Q: How can a nanobody grip a site where a helix meets a strand, with hydrophobic side chains scattered among charges of both signs? The target is HypA, a bacterial nickel metallochaperone for hydrogenase maturation.

Target sequence: MHDLHEADRILKLVLDHAERNNFKKVTKIIIGLGNIIEHGLNIDPDNLKFNISMLARETKADEAEIVVEKIDGDTWELKEIEGDKNI

Starting nanobody: EVQLLESGGGEVQPGGSLRLSCAASGFTISSNAMSWYRQAPGKQREWVSTIYSDGRTSYAESVKGRFTISRDNAKNTLYLQMSSLRAEDTAVYYCARGKTEGGVLIRGDADVWGQGTLVTVKP

Predicted starting complex, target first:
Amino acid sequence: MHDLHEADRILKLVLDHAERNNFKKVTKIIIGLGNIIEHGLNIDPDNLKFNISMLARETKADEAEIVVEKIDGDTWELKEIEGDKNI
Amino acid sequence: EVQLLESGGGEVQPGGSLRLSCAASGFTISSNAMSWYRQAPGKQREWVSTIYSDGRTSYAESVKGRFTISRDNAKNTLYLQMSSLRAEDTAVYYCARGKTEGGVLIRGDADVWGQGTLVTVKP
């Protein structure tokens, strides 16, 4: 349940950045994932990727490459997005 | 006062090599993500390569294995070594300092651009 909430928060942040930068499409998303231990479980990187990809369908981030990198701490961070701009 | 100045462009035969340089002033390149972009005539500017402040590198698929980004922190200079050049590599090449928003690197845009240096790969 919290995996889907975190995936939703991340995607909203990605799309906000894409809109502010006039990207027509987001092609890559790089996320740092720490040890998020709520309800006794760590968020699994592969589940996070899957949830973001599902939520991204029919958005500017549809089919974007999603990379999850380990970081220290008990949080996530959006490290980078890559996009294509409108003309 | 912040400036990027590219050099090293020119004409080269297919399969040849060139090294581009980018002298930075007004800031420290090792504290920034630094990138090369290129723009062919009639096309949009496209990302080529990035070197991050921690030294990691990333490349567009079209140039992987042929181009190498590097830097000399003592000279505050960014480099792009290009080899196995092809006609489709003909473009004006730009050095750029990465744009960030709230700590997020935005690739596909930059906050400081150089003037560009022309690379022409002749048939």

A: It must cover nonpolar surface while finding partners for the polar groups it buries. All structures and binding effects here are computed predictions, not experimental observations. Numbering runs sequentially along each chain, without an antibody scheme. Each candidate makes substitutions in the best nanobody so far, called the reference, and is compared with it.

Q: What do V104Q and D109G in CDR3 do?

A: They are predicted to impair binding greatly. In the reference, V104 rests against target H17, L78 and E80, and D109 forms a salt bridge with target K85. Glycine cannot keep that bridge, and glutamine may be too long, but the candidate has no reliable pose to inspect.

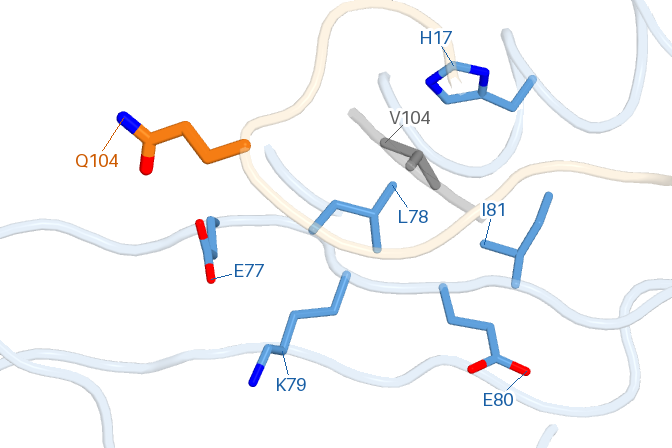
V104Q is overlaid on the reference pose, with the old side chain gray, the new one orange and target residues, including H17, L78 and E80, blue. Here and below, any dashes link polar atoms that lie close in one sampled model; the text counts only contacts that most of the models share.

Q: And E101I, L105F and D109S?

A: Predicted binding is much weaker, with no dependable pose. E101 hydrogen-bonds to H17 and N21 on the target helix and pairs with its R20, none of which isoleucine can do. That loss is plausibly costly, though inseparable from the other changes.

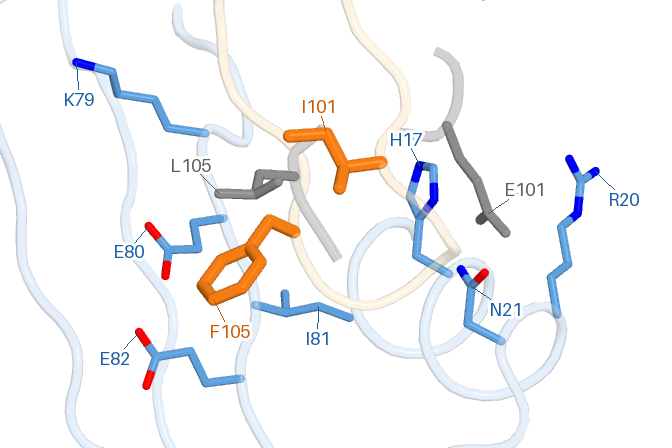
L105F and E101I are shown with target H17, R20, N21 and E80.

Q: What about V104F with L105Q?

A: The modelled interface deteriorates sharply, and the placement becomes uncertain. L105 lies against target E80 while its backbone hydrogen-bonds to target K79 and I81. A bulky ring next door might disturb this strand pairing, or glutamine might support it poorly.

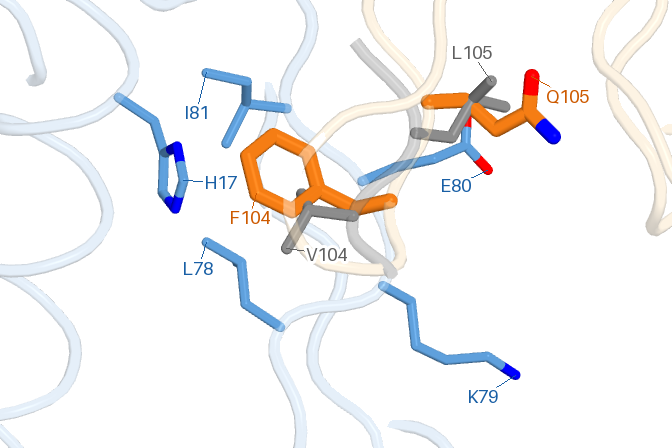
V104F and L105Q appear with target H17 and L78 through I81.

Q: How do K99S, I106N and R107N fare?

A: They are predicted to be very harmful, leaving no credible complex. In the reference, K99 hydrogen-bonds to target N21, I106 nestles among target H17, N21, F23 and I81, and R107 forms salt bridges with target E80 and E82. Contacts with both helix and strand are put at risk together.

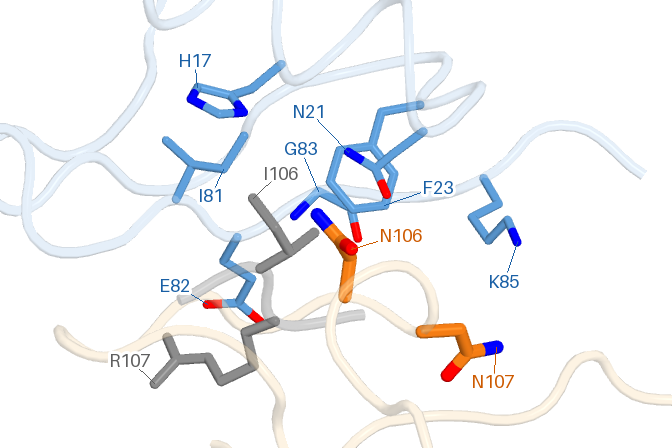
R107N and I106N are overlaid near target F23, I81 and E82.

Q: What follows from V104G and R107V?

A: They are predicted to diminish binding severely, and no clear pose emerges. Glycine removes the side chain lying between the target's helix and strand and may loosen CDR3, while valine cannot replace arginine's salt bridges.

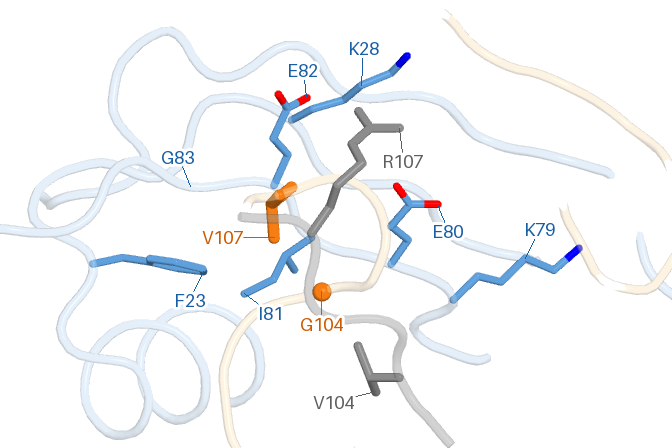
R107V and V104G are overlaid near target K28, E80 and E82.

Q: And V104M, L105I and I106Q?

A: Predicted binding is weaker, so the starting design remains the reference. Three consecutive packing residues change shape, and position 106 turns polar beside target F23 and I81. Without a trustworthy pose, the cause stays open.

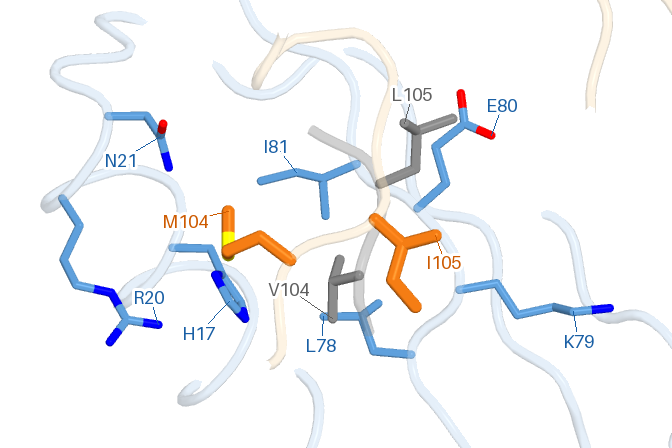
L105I and V104M are overlaid near target H17, L78 and E80.

Q: What does V104T do alone?

A: It is predicted to improve binding, and this candidate becomes the reference. Threonine keeps valine's branched shape and its packing against target H17, L78 and E80, while adding a hydrogen bond to the backbone of target L78. Gaining a polar partner without extra bulk probably explains the benefit.

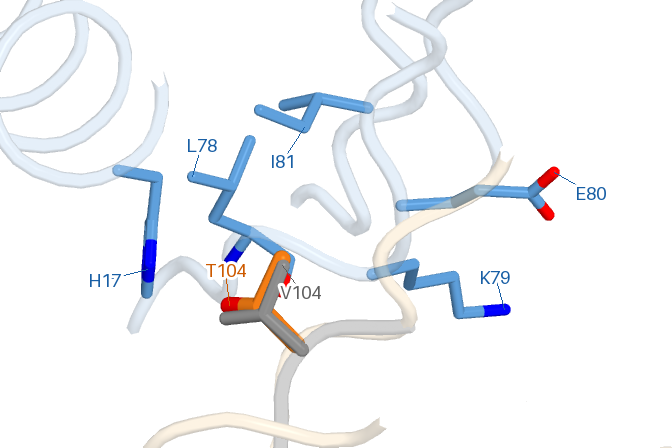
V104T is shown with target H17, L78 and E80.

Q: What about E101Q, T104V and R107Y?

A: The modelled interface deteriorates greatly, with no settled pose. Valine gives up the hydroxyl that bonds to target L78, tyrosine removes the charge facing target E80 and E82, and glutamine alters a hydrogen-bonding partner of the target helix. Any of these could contribute.

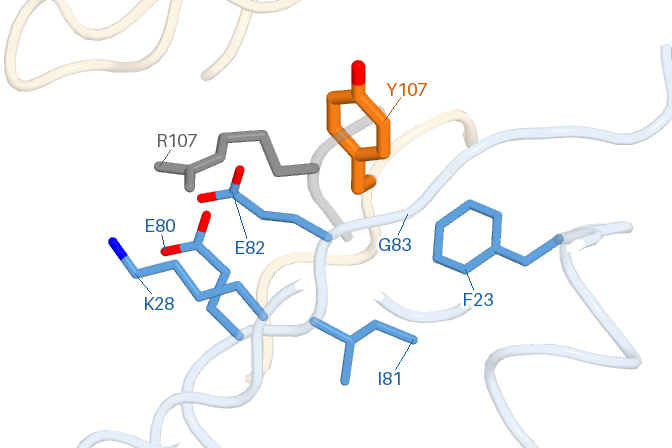
R107Y appears with target K28, E80 and E82.

Q: How do T100Y and L105Y fare?

A: They are predicted to be helpful, and both carry forward. Y105 keeps leucine's backbone bonds to target K79 and I81 and still lies against target E80, while position 100 has no persistent target contact before or after. The contacts do not explain the gain.

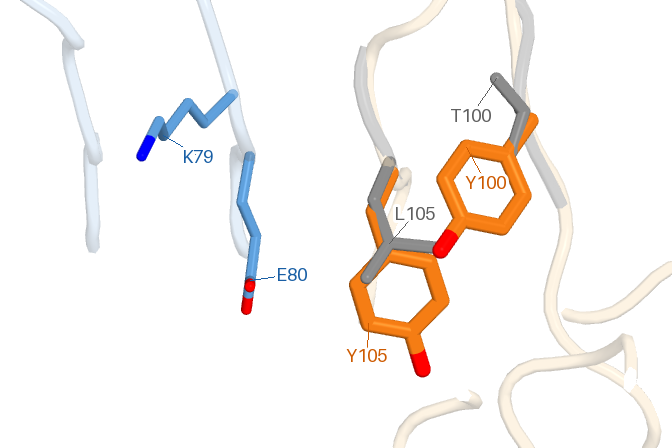
L105Y and T100Y are shown with target K79 and E80.

Q: And S53K in CDR2 with R107N?

A: The pair is predicted to boost binding and joins the reference. N107 gives up arginine's salt bridges but hydrogen-bonds to target E80, packs against target E80 and E82, and retains the backbone bonds to target I81 and G83. It also removes a positive charge near target K28, which may relieve repulsion. Position 53 makes no lasting contact either way, though a contribution from K53 cannot be excluded.

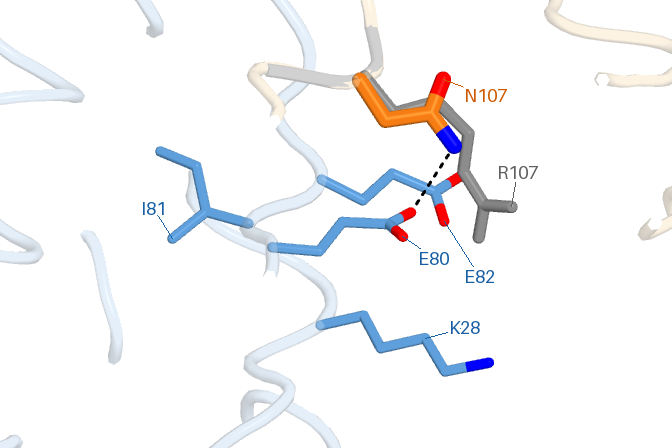
R107N appears with target K28, E80, I81 and E82.

Q: What happens with Y52R, T104V and N107R?

A: Predicted binding is much weaker. In CDR2, R52 replaces tyrosine's hydrogen bond to target E80 with a salt bridge, and R107 regains its own bridges. However, R107 again sits near target K28, and V104 loses the bond to target L78. Extra salt bridges do not guarantee a better interface.

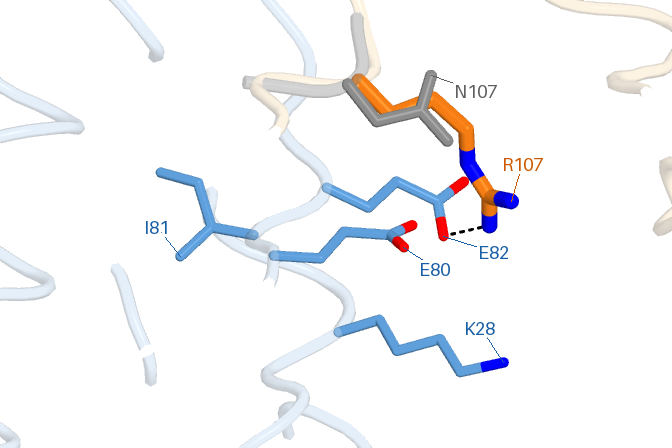
N107R is shown with target K28, E80 and E82.

Q: What about K99L and G103D?

A: They are predicted to impair binding severely, and the nanobody cannot be placed reliably. Leucine cannot make lysine's hydrogen bond to target N21. G103 only grazes target L78 and K79, but it may permit a loop shape that aspartate resists.

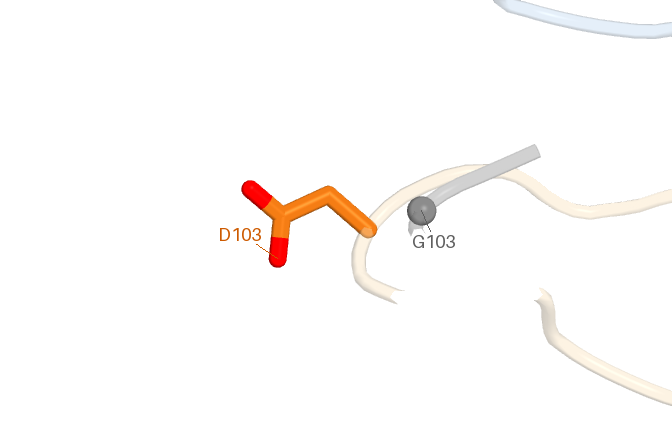
G103D is overlaid on the reference pose, with no target residue close enough to draw.

Q: And I106N by itself?

A: It is predicted to be very harmful, leaving no convincing pose. Isoleucine fits among target H17, N21, F23 and I81, and a polar amide probably cannot replace that hydrophobic anchor. This could also account for the earlier loss when I106N accompanied K99S and R107N.

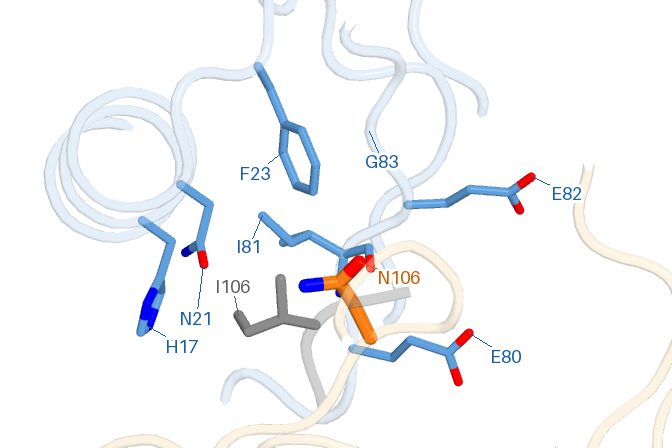
I106N is overlaid near target H17, N21, F23 and I81.

Q: What do A33P, S58E and D109S do?

A: The modelled interface improves, and all three enter the reference. In CDR2, where serine had no stable contact, E58 forms a salt bridge with target K85, despite lying near the like charge of target E82. S109 gives up aspartate's bridge to that lysine, stays against target F23 and gains a hydrogen bond to target N21. Position 33, in CDR1, still has no consistent target contact.

Elsewhere, nanobody W47 now packs against target K85, and N107 hydrogen-bonds to it, while nanobody Q44 loses contact with target N86 and Y52 loses its bond to target E80. Handing the salt bridge to E58 may free position 109 for the helix, but no substitution is isolated.

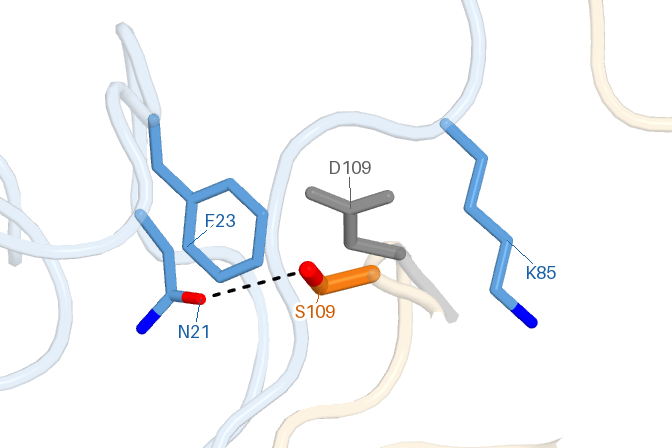
D109S appears with target N21, F23 and K85.

Q: How about Y52H, G103Y and S109G?

A: They are predicted to diminish binding greatly, with no dependable pose. Glycine removes the serine side chain beside target N21 and F23. Y52 and G103 only brush the target, so any harm from replacing them may come through loop shape or crowding.

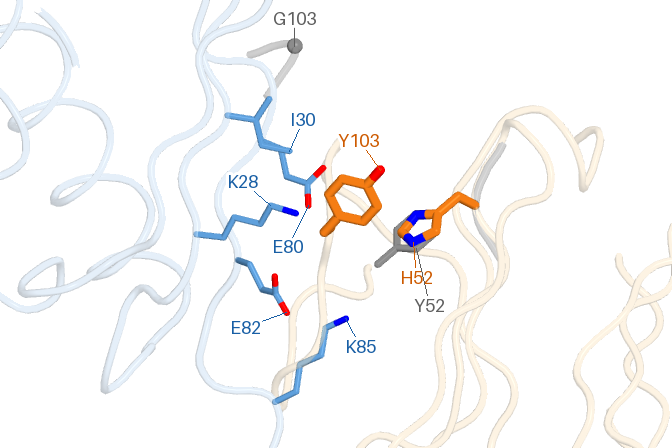
G103Y and Y52H are overlaid near target K28, E80, E82 and K85.

Q: And E101Q, I106V and G108R?

A: Predicted binding is far weaker, and the placement is uncertain. Glutamine cannot keep the salt bridge to target R20, valine shortens the apparent anchor, and arginine adds bulk and positive charge where glycine skims target F23 and K85. Their separate effects are unknown.

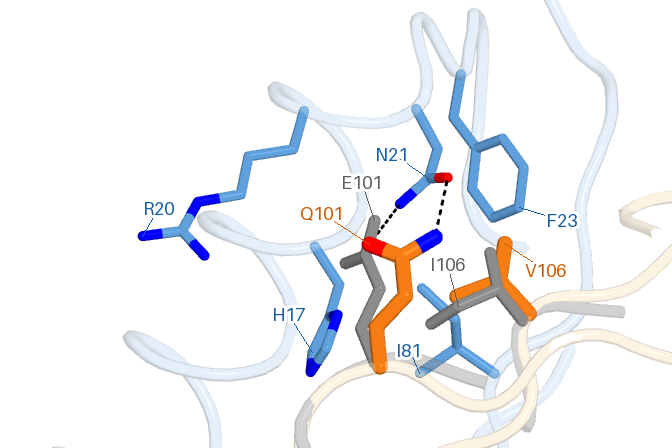
I106V and E101Q are shown with target H17, R20, F23 and I81.

Q: What follows from N107R with G108E?

A: The modelled interface deteriorates sharply, leaving no clear pose. N107 hydrogen-bonds to target E80 and K85, and arginine is a poor partner for that lysine. Glutamate at 108 may also crowd target F23 or strain the loop.

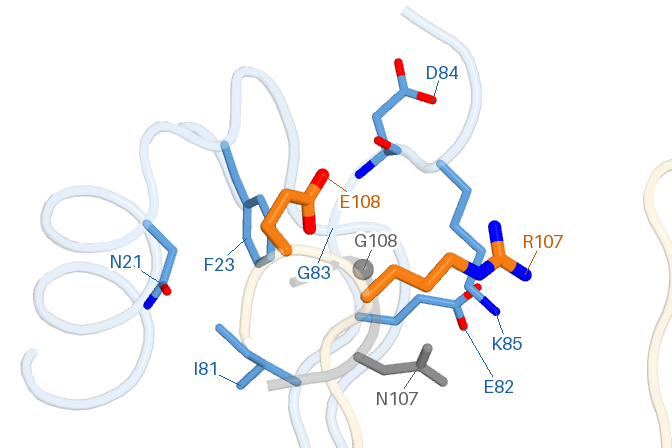
N107R and G108E are overlaid near target F23, E82 and K85.

Q: What about E58N, E101Y and T104V?

A: They are predicted to be very harmful, with no reliable complex. They remove the charges that pair with target K85 and R20, along with the hydroxyl that bonds to target L78, so several losses probably combine.

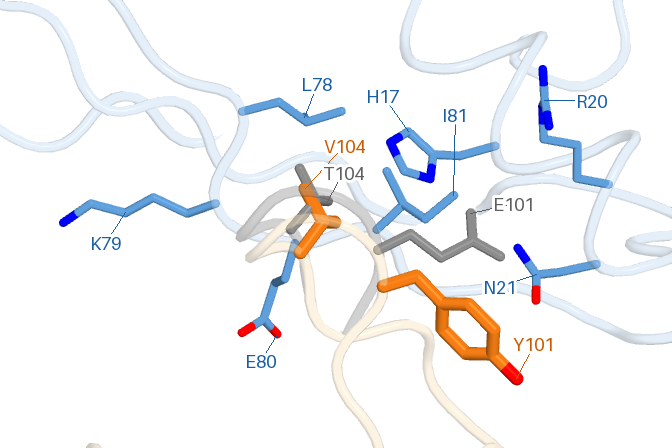
T104V and E101Y appear with target H17, R20, N21 and L78.

Q: And T104S alone?

A: It is predicted to impair binding greatly, and no trustworthy pose remains. Serine keeps a hydroxyl but lacks threonine's methyl group. This suggests that the branched shape matters, whether by packing against target H17, L78 and E80 or by steadying the nanobody's backbone.

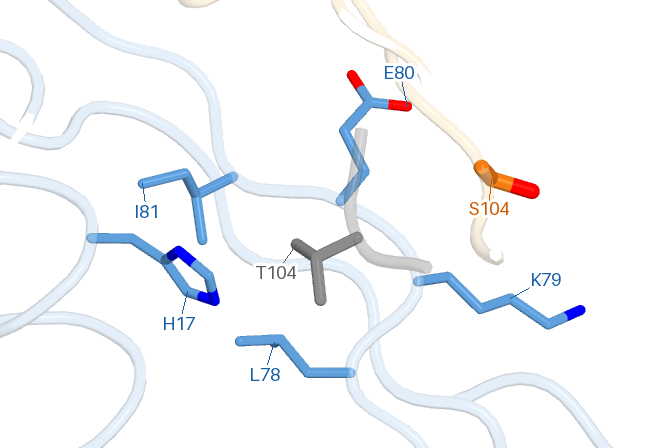
T104S is overlaid near target H17, L78 and E80.

Q: Which design is best overall?

A: The one carrying A33P, S53K, S58E, T100Y, V104T, L105Y, R107N and D109S. Its predicted binding is much stronger than the starting design's, and its interface is modelled with confidence.

Its sequence: EVQLLESGGGEVQPGGSLRLSCAASGFTISSNPMSWYRQAPGKQREWVSTIYKDGRTEYAESVKGRFTISRDNAKNTLYLQMSSLRAEDTAVYYCARGKYEGGTYINGSADVWGQGTLVTVKP

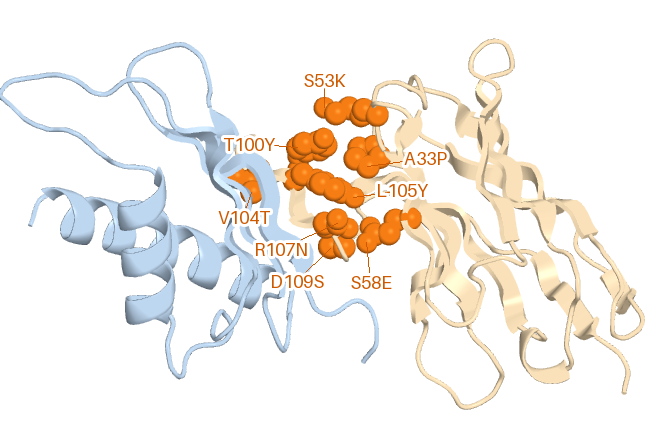
The whole complex shows the target in pale blue and the nanobody in pale orange, with side chains that differ from the start as orange spheres.

Q: What does this target want from a binder?

A: The predictions favor a CDR3 that pairs its backbone with the target strand through positions 105 and 107. Single substitutions give the clearest preferences: small, branched, hydrogen-bonding threonine at 104 and hydrophobic isoleucine at 106. Combined substitutions support, less directly, tyrosine at 105, neutral asparagine at 107, and K99, E101 and S109 as polar partners for the target helix, with E58 and framework W47 meeting target K85.

They disfavor shrinking position 104 or making 106 polar. With less certainty, they also argue against enlarging 104, removing the acid at 101, replacing the glycines at 103 and 108, and restoring arginine at 107, where the target's glutamates have lysines close by.